# Replacements in a nanobody directed against YafO

The target is the mRNA interferase YafO from Gammaproteobacteria.

Target sequence: MGVSVTVHKDVEFHEVAIVYAKLLEHWKRTALLPSVFGRDGQWEHNSRTLDSNIYKLHIRMPDEIPWEKYKPQIDRYSDNYLVYVQHWMDSKSFQVISIMSPKAHELAKTSFLTELERRAEEFHSI

Starting nanobody, numbered sequentially rather than by an antibody scheme: QVQLVESGGGLVQAEGSLRLSCLVSGDSFSDGIVGWYRQAPGKQREFVARILTESNIKYADSVRGRFTISKDNSKKTLYLQMGSLQPEDTAVYYCRLLGSSEYWGQGTQVTVSS

Co-folded model of the target and the binder:
Amino acid sequence: MGVSVTVHKDVEFHEVAIVYAKLLEHWKRTALLPSVFGRDGQWEHNSRTLDSNIYKLHIRMPDEIPWEKYKPQIDRYSDNYLVYVQHWMDSKSFQVISIMSPKAHELAKTSFLTELERRAEEFHSI
Amino acid sequence: QVQLVESGGGLVQAEGSLRLSCLVSGDSFSDGIVGWYRQAPGKQREFVARILTESNIKYADSVRGRFTISKDNSKKTLYLQMGSLQPEDTAVYYCRLLGSSEYWGQGTQVTVSS
């Protein structure tokens, strides 16, 4: 039963995004949380990103120290996001659409969320 | 199953050099992120260097200019050339692969005497 994770053509840090998409695929298939993955959530007060099925996953970049295993996922905060989308029609199909690093929280307060919505629409239309 | 085996550690005088190797058995070496971390006694593990491609390399500030990371995809081997070694570089050095999953080696001891 196959989980599929692809990478949007406009993603930042493209070479890193390809590797992190494989890690995301592994996590979705097995529930085994990578030590570079943290809190998974959404922008709950932004209806457009919610309607587009966009998730923000706190991550540690490859040059950062990963979280300790004992730290619960919900408590793993960072200022880097792996932004991914779950396909509206196929719940096992995902796409990494952005890596927001550094200062992801500040970037999320800008019109960049509109760019994320555009990338998500492209994925949903495939 | 993926395994990472470090080698090349040892005792060296200050200002000396060592070359660490990490042999990776299994897949994901060529298209993964491979790197080195180190941990000195009583300290937290710290980042040293990582490589994706020859044009995508990053070093910790403390080692930039002294250490060179490289890899040989045909031999599935990651290298760390360490020069101008100082006593504060004394640590266990660990190899890491981020590929289809996350893997660590057992570590190799580097001891730099003054």
């Amino acid at each position: 039963m196959g989980v599929s994770v692809t990478v949007h053509k406009d993603v930042e840090f493209h070479e890193v995004a390809i590797v992190y998409a494989k890690l995301l695929e592994h996590w979705k298939r097995t529930a085994l949380l990578p030590s570079v993955f943290g809190r998974d959530g959404q922008w709950e007060h932004n209806s457009r990103t919610l309607d587009s099925n966009i998730y923000k996953l706190h991550i540690r970049m490859p040059d950062e120290i990963p979280w300790e295993k004992y730290k619960p996922q919900i408590d793993r905060y960072s200022d880097n996001y792996l932004v991914y989308v779950q396909h509206w029609m196929d719940s096992k199909s995902f796409q990494v659409i952005s890596i927001m690093s550094p200062k992801a929280h500040e970037l999320a307060k800008t019109s960049f969320l509109t760019e994320l919505e555009r990338r998500a629409e492209e994925f949903h239309s495939i | 199953q993926v395994q990472l085996v470090e080698s090349g550690g040892g005792l060296v005088q200050a200002e000396g050099s060592l070359r660490l190797s990490c042999l990776v058995s299994g897949d994901s070496f060529s298209d993964g992120i491979v790197g080195w971390y180190r941990q000195a006694p009583g300290k937290q593990r710290e980042f040293v260097a990582r490589i994706l491609t020859e044009s995508n390399i990053k070093y910790a500030d403390s080692v930039r200019g002294r250490f060179t990371i490289s890899k040989d995809n045909s031999k599935k081997t990651l290298y760390l050339q360490m020069g101008s070694l100082q006593p504060e570089d004394t640590a266990v050095y660990y190899c890491r692969l981020l590929g289809s999953s996350e893997y660590w080696g057992q570590g190799t001891q580097v001891t730099v005497s003054s």

All structures and effects on binding described here are computed predictions, not laboratory measurements.

## Binder loops across the target surface

In the first round, R96G probably leaves the binder holding the target less tightly. The binder's CDR3 Arg96 hydrogen-bonds to the backbone of target Pro62, whereas glycine makes no steady contact. Framework Tyr37 also loses its bond to the target's Glu64 backbone, suggesting that the arginine helps seat this target loop. The starting design remains the running best.

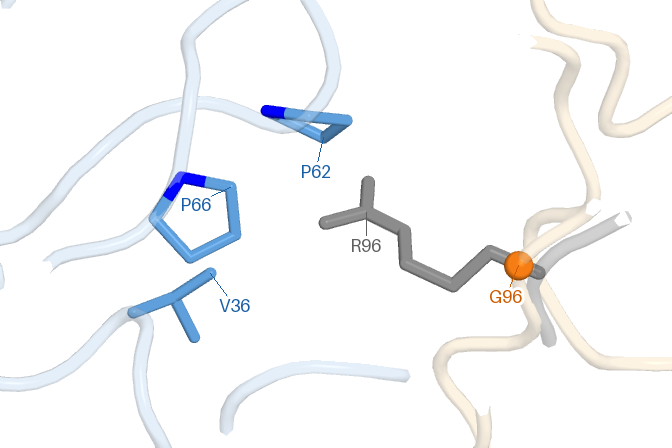
R96G near target Val36, Pro62 and Pro66, with the old side chain in gray, the new in orange and target residues in blue. Here and below, any dashes link polar atoms that lie close in one sampled model; only those that persist from model to model count as bonds in the text.

Predicted affinity following L52P and S100L together turns out much lower, and neither is kept. In CDR2, Leu52 packs against target Glu15, which proline hardly reaches. In CDR3, Leu100 gains packing on target Lys22 that serine lacks, while the binder's Tyr37 loses the Glu64 bond. Proline may distort CDR2, but this round cannot separate the replacements.

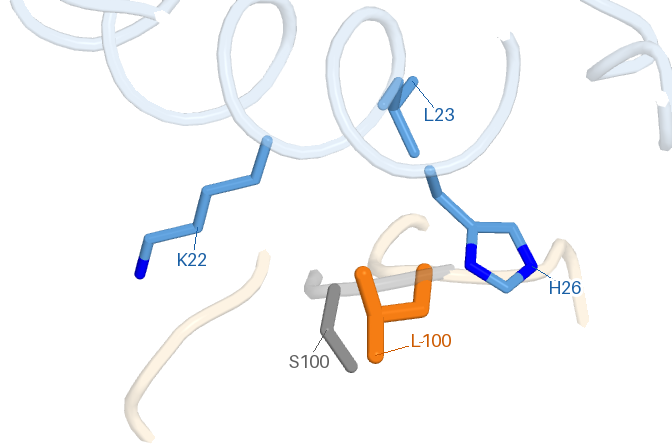
S100L beside target Lys22, Leu23 and His26.

The E102L variant is expected to bind far worse and is dropped. The binder's CDR3 Glu102 hydrogen-bonds to the side chain and backbone of target Ser35. Leucine's side chain cannot do so, but the variant has no reliable pose from which to establish the cause.

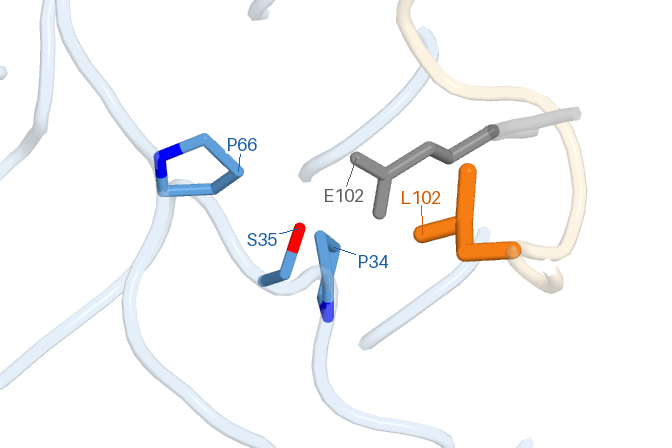
E102L overlaid on the earlier design's pose, with target Pro34, Ser35 and Pro66.

## The helix around target Glu15 and Val19

The modelled effect of N56R is a large impairment. The binder's CDR2 Asn56 hydrogen-bonds to target Glu15. Arginine could in principle form a salt bridge there, yet it only grazes the glutamate, suggesting that reach and geometry matter more than complementary charge. Asn56 stays.

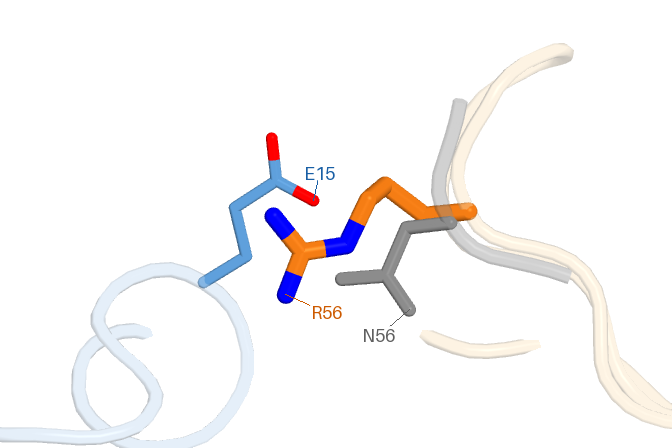
N56R beside target Glu15.

For the N56Y variant, predicted affinity relative to the running best falls sharply. Tyrosine packs against target Glu15 and Val16, and the binder's Leu98 and Glu102 gain packing elsewhere, but the hydrogen bond to Glu15 is gone. Added surface apparently cannot substitute for that polar contact, and the replacement is discarded.

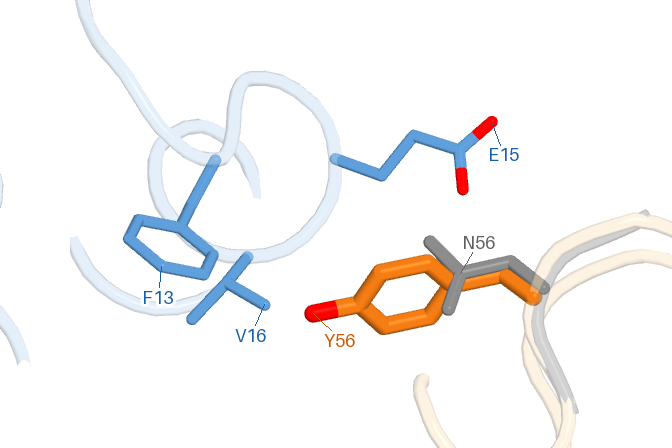
N56Y with target Phe13, Glu15 and Val16.

I33L probably leaves the binder far more weakly bound and is set aside. In CDR1, Ile33 packs against target Val16, Val19 and Pro62, spanning helix and loop, while leucine retains only Pro62. The binder also loses the Asp31 salt bridge to target Lys22 and the Tyr37 bond to target Glu64. Since the two side chains are isomers, the fit probably depends on isoleucine's branching close to the backbone.

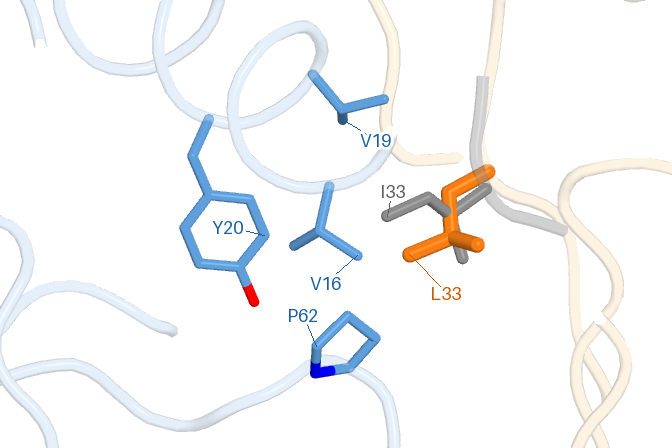
I33L among target Val16, Val19, Tyr20 and Pro62.

Computed affinity following N56H and S101G turns out lower, so neither is retained. The binder's His56 rests against target Glu15 without asparagine's hydrogen bond. In CDR3, Ser101 only brushes target Leu23 and His26, and glycine brushes Leu23 alone. The Tyr37 bond to target Glu64 also lapses. The result fits a preference for Asn56, although either replacement could contribute.

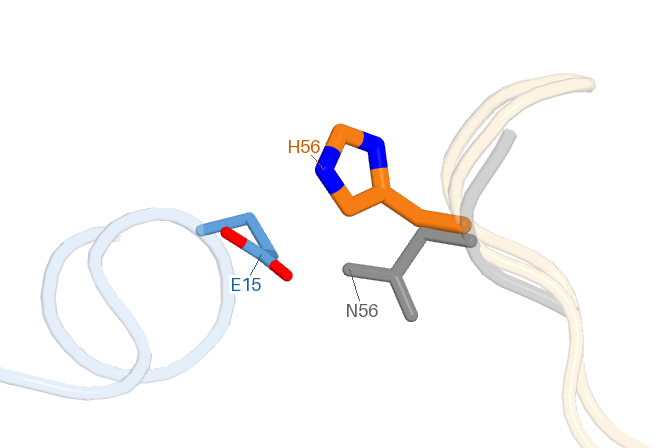
N56H beside target Glu15.

The variant carrying N56A and S101T is predicted to bind worse and is not carried forward. The binder's Ala56 cannot hydrogen-bond through its side chain and scarcely meets target Glu15, while Thr101 packs on target His26 more than serine does. Any benefit from that packing may be masked by the lost bond.

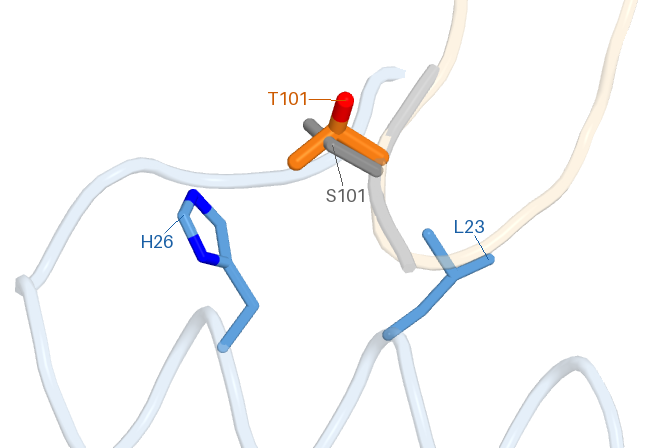
S101T with target Leu23 and His26.

## CDR3, CDR1 and the region around target Lys22

The modelled effect of E102P is roughly neutral, and the running best stands. Proline gives up the hydrogen bonds to target Ser35 and packs on target Lys69 instead. The binder's Leu52 gains target Val19 and its Leu98 gains target Leu23 and Val36, though Tyr37 loses the Glu64 bond. The new packing may compensate, so loss of the Ser35 bonds alone seems insufficient to explain the leucine result.

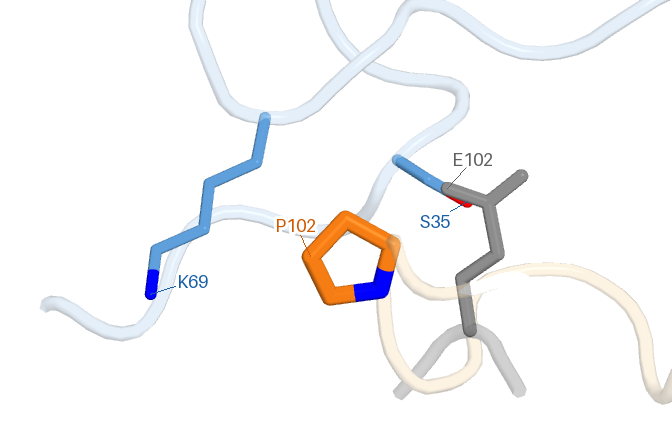
E102P with target Ser35 and Lys69, the old binder overlaid on the new pose.

For the D31E variant, predicted affinity stays about level, and Asp31 is kept. This CDR1 aspartate forms a salt bridge with target Lys22, whereas the longer glutamate only skims Val19 and Lys22. The bridge therefore seems to contribute little.

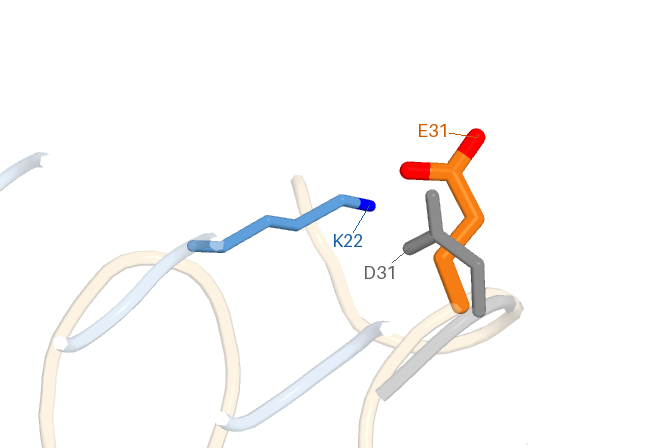
D31E beside target Lys22.

S100L alone probably leaves the binder holding the target more tightly, and this variant becomes the running best. The binder's Ser100 hardly meets target Lys22, Leu23 and His26, while leucine packs against Lys22 and His26. Binder Arg45 and Glu102 gain packing on target Ile65 and Pro66, respectively, and binder Thr53 bonds to target Glu15. The Asp31 salt bridge, Ile33's contact with target Val16 and Glu102's bond to the Ser35 backbone are lost. With so much shifting, the gain need not be local. This result also implicates L52P in the earlier paired loss.

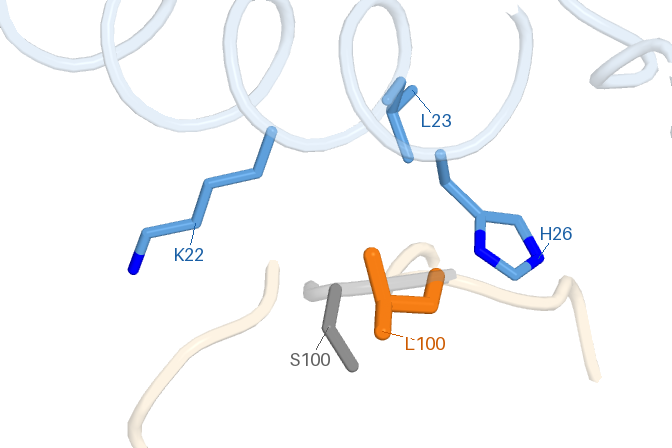
S100L with target Lys22, Leu23 and His26.

Predicted affinity following I33W and K58H turns out much lower, and both are discarded. In the running best, Ile33 packs on target Val19 and Pro62, and CDR2 Lys58 packs and forms a salt bridge with target Asp63. Tryptophan may crowd its site, and the shorter, mostly neutral histidine is a poor partner for aspartate. The variant cannot be placed reliably, and neither replacement is isolated.

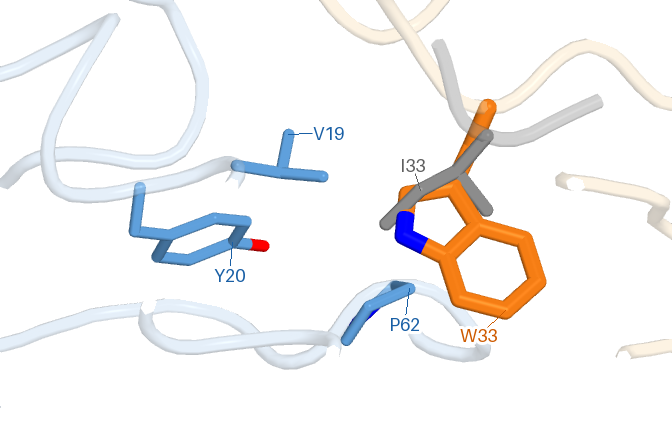
I33W with target Val19, Tyr20 and Pro62.

The L100D variant is expected to bind about as well as the running best, which keeps leucine. Aspartate gives up the packing on target Lys22 and His26 and forms no salt bridge. The binder's Arg45 and Thr53 contacts disappear, while Ile33 regains target Val16 and Glu102 regains the Ser35 backbone. Hydrophobic packing at position 100 thus appears optional, and the contacts do not explain why aspartate matches leucine when serine does not.

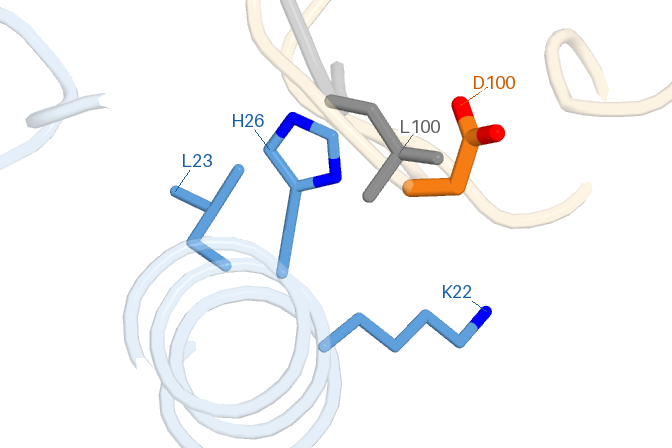
L100D with target Lys22, Leu23 and His26.

The modelled effect of G99H with E102R is a large impairment, and neither is kept. In CDR3, Gly99 lies at the fringe of target Leu23, while Glu102 bonds to target Ser35 and packs on Pro66. Histidine might strain the loop, and arginine reverses a charge near target Lys69, but no trustworthy pose emerges to distinguish these possibilities.

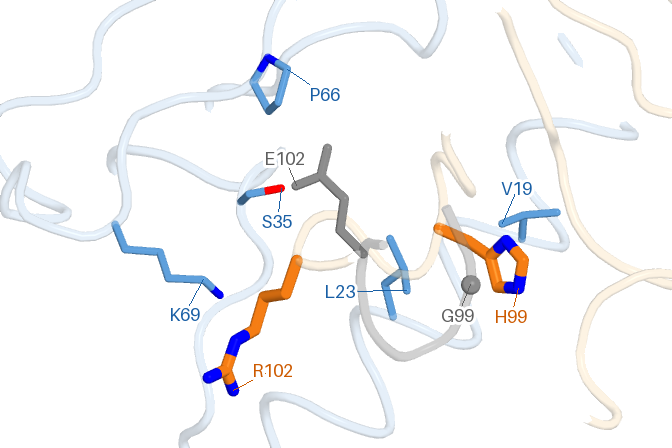
G99H and E102R overlaid on the earlier design's pose, with target Val19, Leu23, Ser35, Pro66 and Lys69.

## The length of the helix, from target Glu15 to His26

For the variant combining L52I and L100D, predicted affinity rises, making it the running best. The binder's Ile52 packs on target Glu15 as leucine does, and Asp100 again makes only glancing contact with target Lys22, Leu23 and His26. Changes elsewhere largely repeat those of L100D alone. Because that replacement is neutral by itself, L52I probably supplies the gain, at least alongside Asp100, though the contacts do not show how.

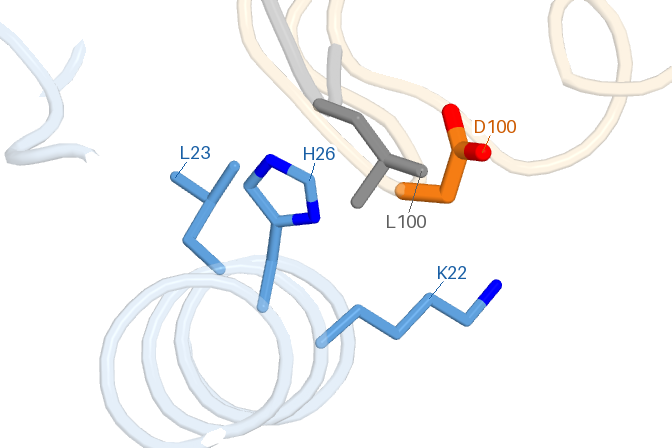
L100D, in the paired variant, with target Lys22, Leu23 and His26.

S101A probably leaves the binder more tightly bound and joins the running best. Where serine barely reaches target Leu23 and His26, alanine packs against His26. The binder's Leu98 also gains target Leu23, and its Glu102 adds packing on target Ser35. Removing a hydroxyl that has no hydrogen-bond partner on the target may let CDR3 settle closer to the helix.

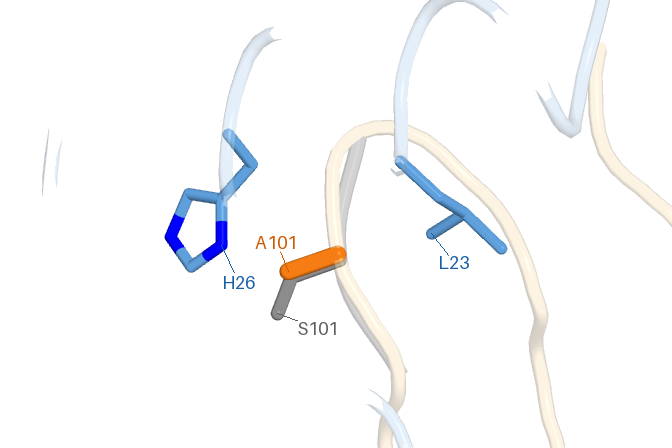
S101A with target Leu23 and His26.

Computed affinity following G32H turns out lower, so glycine stays. At this CDR1 position, both residues only brush target Val19. The binder's Tyr37 gains target Ile65, but its Leu98 loses target Leu23. The cost may be indirect, with histidine disturbing a loop shape that glycine permits.

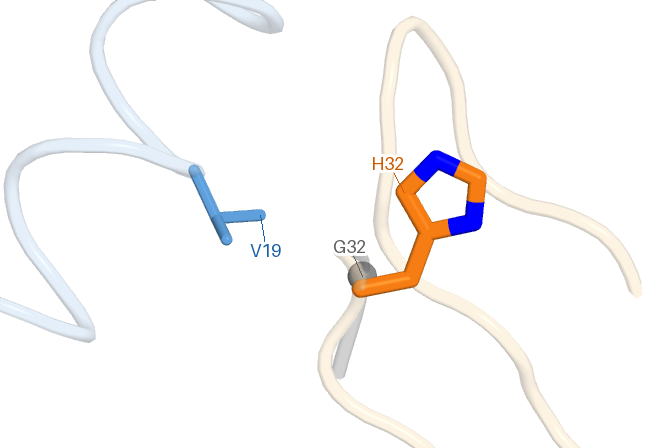
G32H beside target Val19.

The A101W variant is predicted to bind about the same, and alanine is retained. Tryptophan keeps the packing on target His26 and extends it to target Leu32 and Pro34. However, the binder's Arg96 loses its bond to the target's Pro62 backbone, and Leu98 loses target Leu23. The site evidently has room for a large ring, but these losses may offset its added surface.

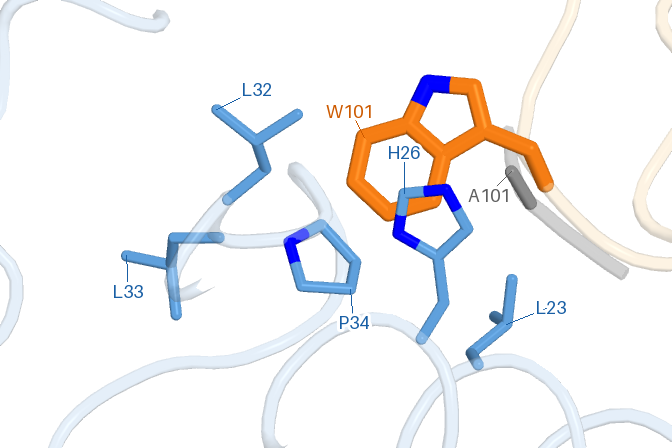
A101W with target Leu23, His26, Leu32, Leu33 and Pro34.

## The interface as a whole

The best design carries L52I, S100D and S101A relative to the start. It is predicted to bind far better, with a confidently modelled interface.

Final sequence: QVQLVESGGGLVQAEGSLRLSCLVSGDSFSDGIVGWYRQAPGKQREFVARIITESNIKYADSVRGRFTISKDNSKKTLYLQMGSLQPEDTAVYYCRLLGDAEYWGQGTQVTVSS

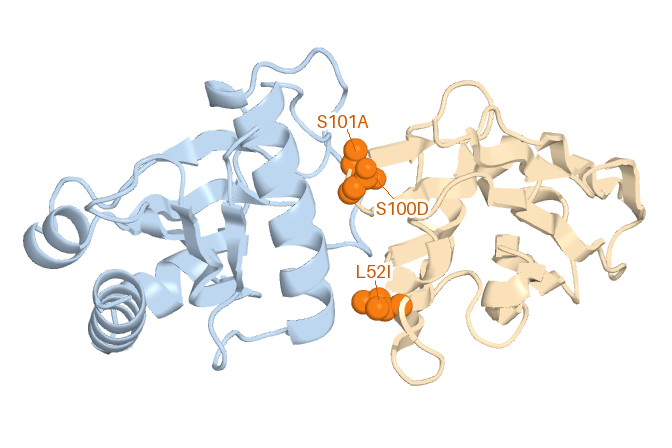
The final complex, with the target in pale blue, the binder in pale orange and side chains that differ from the start as orange spheres.

The predictions favor a binder that grips both the target helix from Glu15 to His26 and the loop from Pro62 to Pro66. On the helix, they favor Ile33 against target Val16 and Val19, and Ile52 beside the compact hydrogen-bond donor Asn56 at target Glu15. Binder Leu98 covers target Tyr20 and Leu23, and a nonpolar residue at 101 meets His26, with alanine sufficient. Position 100 accepts leucine or aspartate, and the salt bridge from position 31 appears dispensable.

On the target loop, the favored design bonds to the backbone through Arg96 and Tyr37, pairs Lys58 with target Asp63, and packs through Phe47, Arg50 and Trp104. Of these, only Arg96 is tested alone. Binder Glu102 engages target Ser35, with proline a tolerated alternative.

The predictions disfavor leucine at 33, arginine or tyrosine at 56, glycine at 96, histidine at 32, leucine at 102 and probably proline at 52, as well as the pairs I33W with K58H and G99H with E102R. Overall, they favor small adjustments that preserve shape and well-placed hydrogen bonds over added bulk.